Interface variants of a minibinder against a Thermoplasmatales PUA domain-containing protein

The target was a PUA domain-containing protein from Thermoplasmatales. Its binding site combined helices, strands and loops, and faced the β-sheet of an 89-residue minibinder. Binding was never measured: all structures and outcomes described here are computed predictions.

Target sequence: MTSKHFISKKEAKRIWEAMARYGIDITGESLEVAAQKSASAYYIGGKPMVFQAGDLIPSVYLLNYRNPSRNIVTVDEGAEPHILNGSDLFAPGIVSMDDSIRKGDMIFVKSSKGYFIAVGMAEMDAGEVMATKRGKAARIIHFPGDELIRAFP

Starting binder sequence: MKIVWKIFEAQKGYMLHLEASFKDLEKMKEKEKEVKEFLEEKQKELPDDFILFEVSIDEETLILFAMAWTLQKQTAEDLAKGIQEIARS

Each variant carried a mutation in the binder and was compared with the incumbent, the best design up to that point.

(1) The mutation p.Phe8Asp replaced a ring on the binder's first strand that lay against target Lys47, Pro48 and Tyr61. Predicted binding was reduced. The variant could not be placed reliably on the target, possibly because a short, charged side chain cannot cover this patch as phenylalanine does.

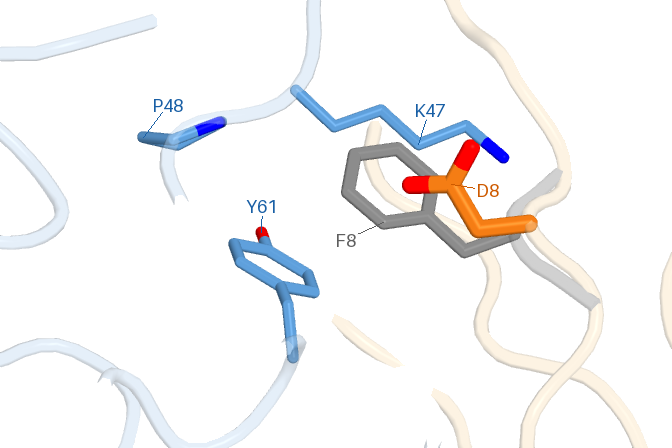
Binder p.Phe8Asp overlaid on the incumbent's pose, with the old side chain in gray, the new one in orange and target Lys47, Pro48 and Tyr61 in blue. Dashes in these pictures mark polar contacts in a single prediction; the text goes by what most predictions agree on, which may be fewer bonds.

(2) In p.Phe8Glu, a longer acid took the place of the same ring beside target Lys47, Pro48 and Tyr61. This variant underperformed in silico, and its binding geometry was uncertain. Any attraction to Lys47 apparently failed to make up for the lost aromatic surface.

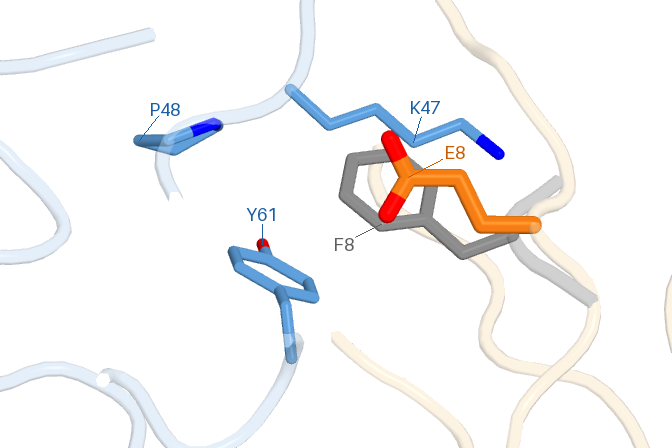
Binder p.Phe8Glu overlaid on the incumbent's pose, beside target Lys47, Pro48 and Tyr61.

(3) On the fourth strand, p.Trp69Gln exchanged an indole that rested on target Tyr115 and Pro144. Predicted affinity fell. No well-defined complex emerged, suggesting that these two loop residues are better matched by a broad ring than by a flexible amide.

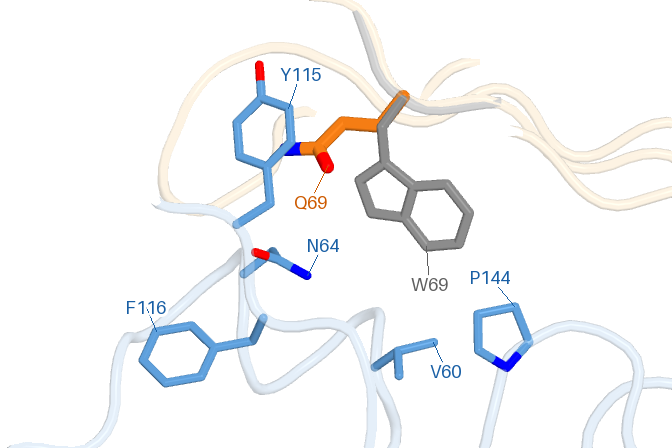
Binder p.Trp69Gln superimposed on the incumbent's pose, with target Val60, Asn64, Tyr115, Phe116 and Pro144.

(4) The mutation p.His17Asn altered a second-strand residue that both touched and hydrogen-bonded to target Tyr61. The modelled interaction got weaker, leaving no dependable pose. Asparagine can also form hydrogen bonds, so that ability alone seemed insufficient here.

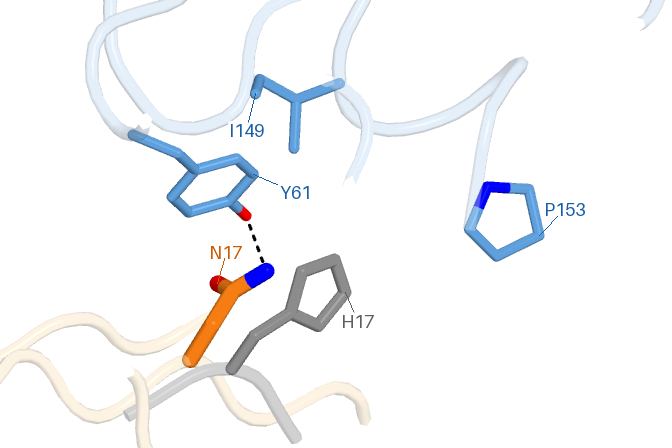
Binder p.His17Asn with target Tyr61, Ile149 and Pro153.

(5) With p.His17Ser, the imidazole contacting target Tyr61 gave way to a small hydroxyl side chain. Predicted binding was greatly improved, and the variant became the incumbent. Ser17 kept both the hydrogen bond and the packing with Tyr61. Binder Met15 and Met67 now reached target Val60, and binder Phe65 met target Ile149. The smaller residue probably let the sheet settle closer while still satisfying the tyrosine.

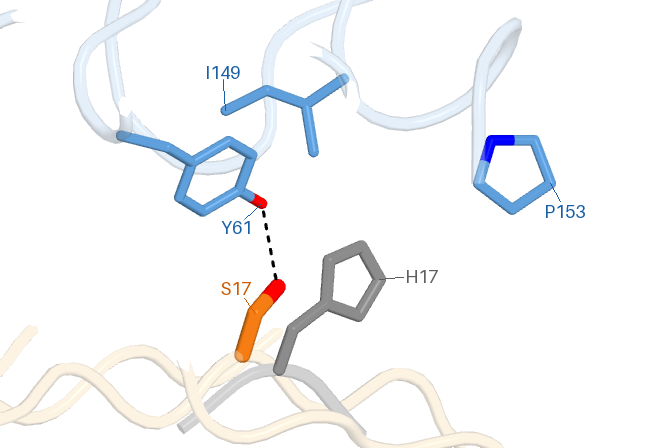
Binder p.His17Ser with target Tyr61, Ile149 and Pro153.

(6) The loop mutation p.Gln11Asp changed a residue that shared a main-chain hydrogen bond with target Asn64, lay against target Asn67 and bonded to the latter's backbone. Predicted affinity fell sharply. The binder adopted a different pose, in which Asp11 still engaged Asn67 but paired its backbone with target Tyr65 and formed a salt bridge with target Arg66. The new charge pair apparently did not compensate for leaving the earlier arrangement.

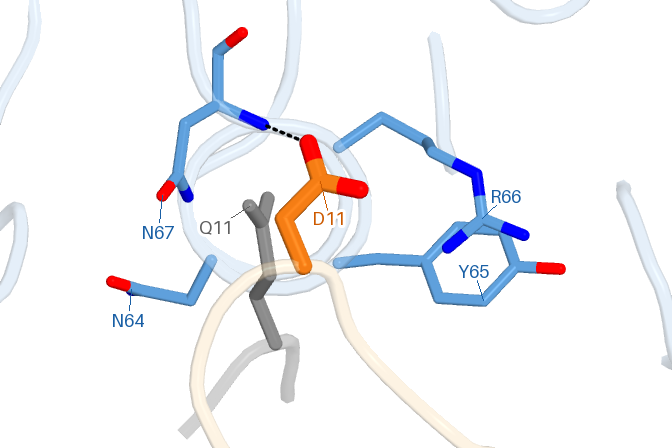
Binder p.Gln11Asp with target Asn64, Tyr65, Arg66 and Asn67.

(7) In the same loop, p.Lys12Trp replaced a residue whose backbone hydrogen-bonded to target Tyr115. The variant was expected to be a much weaker binder, and its placement was unresolved. Although the original bond came from the main chain, a bulky indole may have disturbed the loop that presented it.

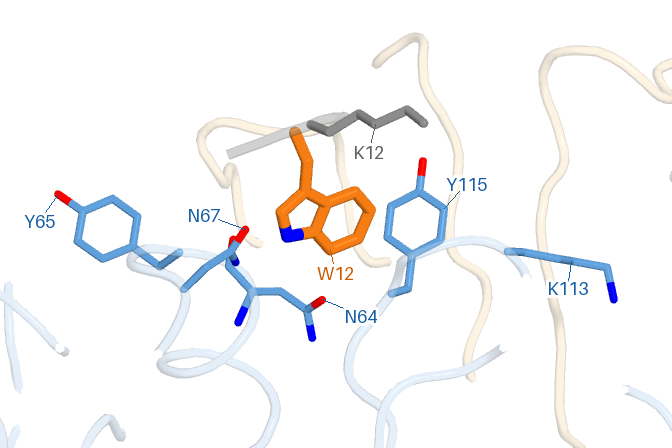
Binder p.Lys12Trp overlaid on the incumbent's pose, with target Asn64, Tyr65, Asn67, Lys113 and Tyr115.

(8) The mutation p.Phe8Trp enlarged the ring seated against target Lys47, Pro48 and Tyr61. The modelled interaction got far weaker. Trp8 retained Lys47 and Tyr61 but lost Pro48. Binder Met15 also left target Val60, and binder Trp69 traded target Ile117 for Pro144. The larger ring probably fitted poorly enough to shift packing across the sheet.

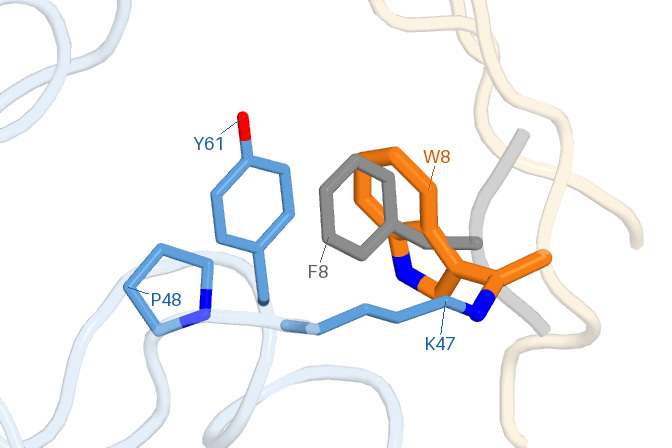
Binder p.Phe8Trp with target Lys47, Pro48 and Tyr61.

(9) On the fourth strand, p.Phe65Trp changed a ring in contact with target Pro144, Gly145 and Ile149. This variant underperformed in silico by a wide margin. Trp65 kept Pro144 and Gly145 but not Ile149, while binder Phe8 and Met15 separated from target Pro48 and Val60, respectively. The added bulk may have propped the sheet away from the surface.

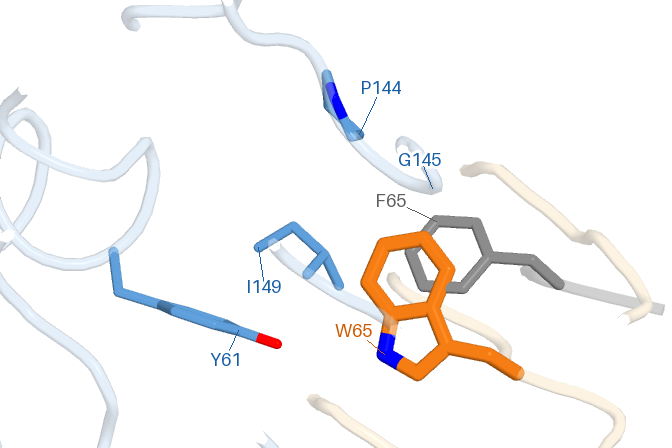
Binder p.Phe65Trp with target Tyr61, Pro144, Gly145 and Ile149.

(10) The mutation p.Ile7Val shortened a first-strand residue whose backbone hydrogen-bonded to target Lys47. Predicted binding was reduced. Val7 only grazed Lys47. Because the lost bond involved the binder's main chain, the effect was presumably indirect, perhaps a small displacement of the strand.

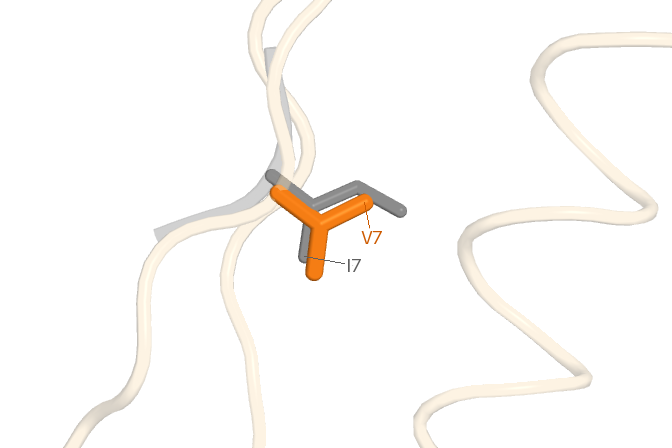
Binder p.Ile7Val, with no target residue near enough to be drawn.

(11) In p.Phe8Leu, a branched aliphatic group replaced the ring that met target Lys47, Pro48 and Tyr61. Predicted affinity fell steeply, and no trustworthy pose was obtained. Taken with the acidic and tryptophan variants, this suggested that the patch favored the size and flat shape of phenylalanine over hydrophobicity alone.

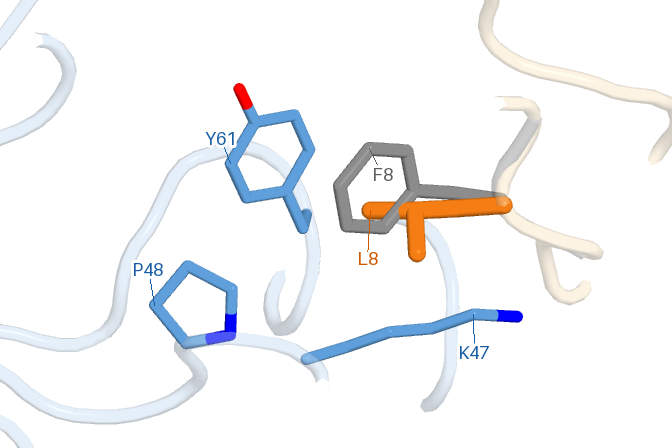
Binder p.Phe8Leu superimposed on the incumbent's pose, beside target Lys47, Pro48 and Tyr61.

(12) The mutation p.Glu54Lys reversed the charge of a third-strand residue lying against target Leu84. The variant outperformed the incumbent in silico and replaced it. Lys54 lay along target Leu84 and Pro144 and hydrogen-bonded to both backbones and to target Asn85, although binder Met67 lost contact with target Val60. The likely advantage was that lysine can donate hydrogen bonds to carbonyl oxygens, which a carboxylate cannot.

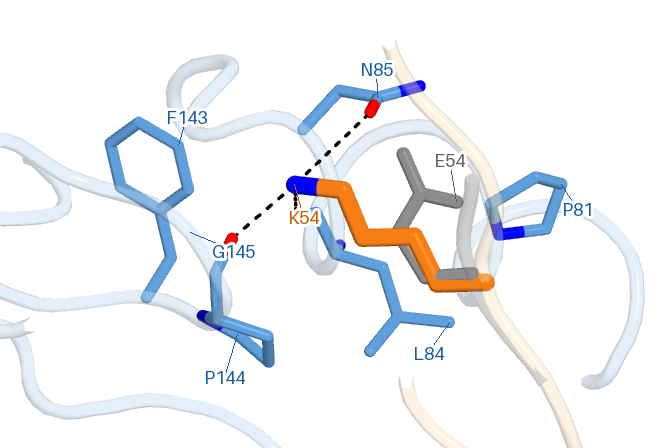
Binder p.Glu54Lys with target Pro81, Leu84, Asn85, Phe143, Pro144 and Gly145.

(13) With p.Ala10Ser, a hydroxyl was added to a loop residue touching target Asn64. The modelled interaction got weaker. Ser10 still touched Asn64, but binder Lys12 lost its main-chain bond to target Tyr115 and instead bonded to the backbone of target Gly114. This rearrangement of the loop may account for the loss.

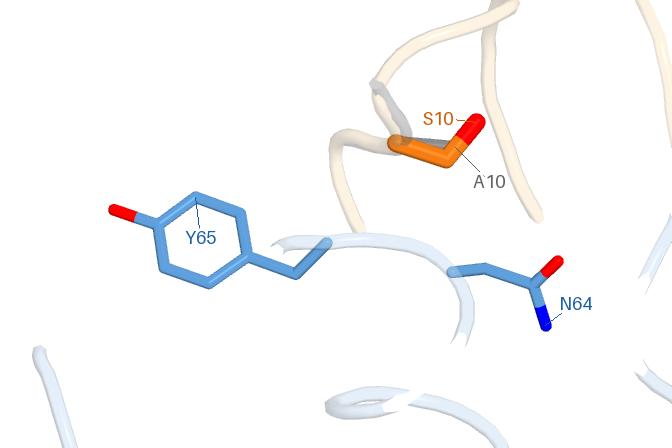
Binder p.Ala10Ser with target Asn64 and Tyr65.

(14) On the second strand, p.Glu19Leu replaced an acid in marginal contact with target Ile149 and Arg150. Predicted affinity rose, and the mutation was carried forward. Leu19 nestled against target Arg150 and Pro153. Elsewhere, binder Gln11 gained a hydrogen bond to target Asn67, and binder Leu52 and Asp58 reached target Glu80 and Arg150, respectively. Leucine probably suited the nonpolar surface offered by the proline ring and the arginine's aliphatic stem.

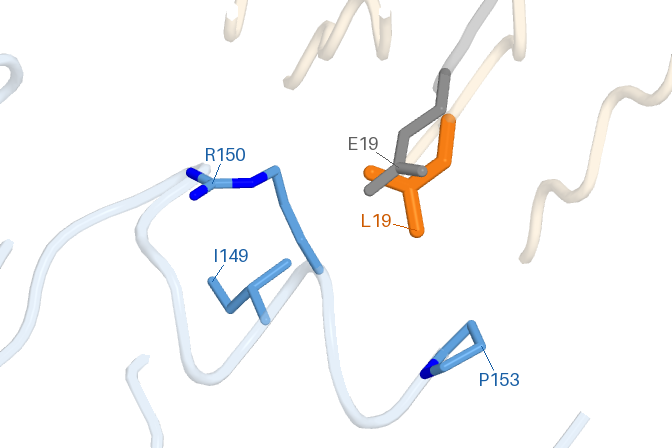
Binder p.Glu19Leu with target Ile149, Arg150 and Pro153.

(15) The mutation p.Gln11Thr shortened the loop residue that paired backbones with target Asn64 and both touched and hydrogen-bonded to target Asn67. Predicted binding was essentially unchanged, and the incumbent was retained. Thr11 made the same contacts, suggesting that a smaller, neutral polar residue could fill this role.

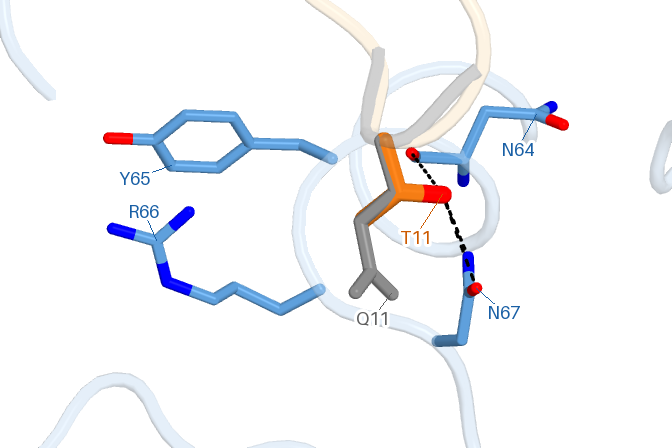
Binder p.Gln11Thr with target Asn64, Tyr65, Arg66 and Asn67.

The best design overall was p.His17Ser + p.Glu19Leu + p.Glu54Lys. Its interface was modelled with confidence, and it was expected to be a much stronger binder than the starting design.

Final binder sequence: MKIVWKIFEAQKGYMLSLLASFKDLEKMKEKEKEVKEFLEEKQKELPDDFILFKVSIDEETLILFAMAWTLQKQTAEDLAKGIQEIARS

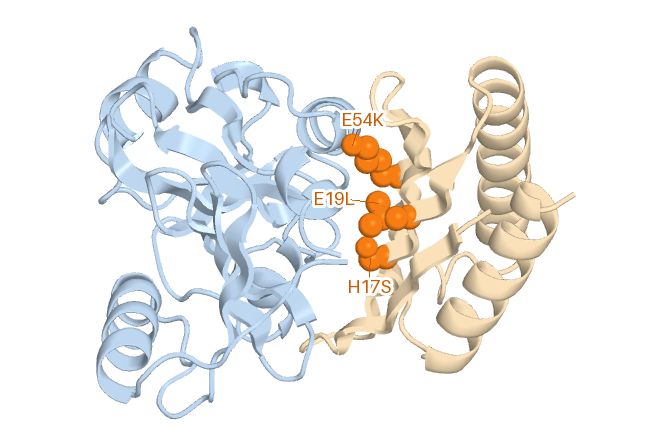
The final complex, with the target in pale blue, the binder in pale orange and the mutated side chains Ser17, Leu19 and Lys54 as orange spheres.

Overall, the predictions favored a closely fitting sheet around target Tyr61, with binder Phe8, Met15 and Met67 supplying nonpolar packing and a small hydroxyl residue at position 17 supplying a hydrogen bond. Further out, they favored binder Phe65 against target Pro144, Gly145 and Ile149, and binder Trp69 against target Leu84, Tyr115 and Ile117. Binder position 54 did better with a long hydrogen-bond donor reaching the backbones of target Leu84 and Pro144. Binder position 19 did better with an aliphatic side chain beside target Pro153 and Arg150, the latter also forming a salt bridge with binder Asp58.

The preferred designs kept main-chain bonds from binder Ile7, Gln11 and Lys12 to target Lys47, Asn64 and Tyr115, respectively, with threonine tolerated at position 11. On the binder, the predictions argued against acids at 8 or 11, leucine at 8, tryptophan at 8, 12 or 65, asparagine at 17 and glutamine at 69, as well as the seemingly mild valine at 7 and serine at 10.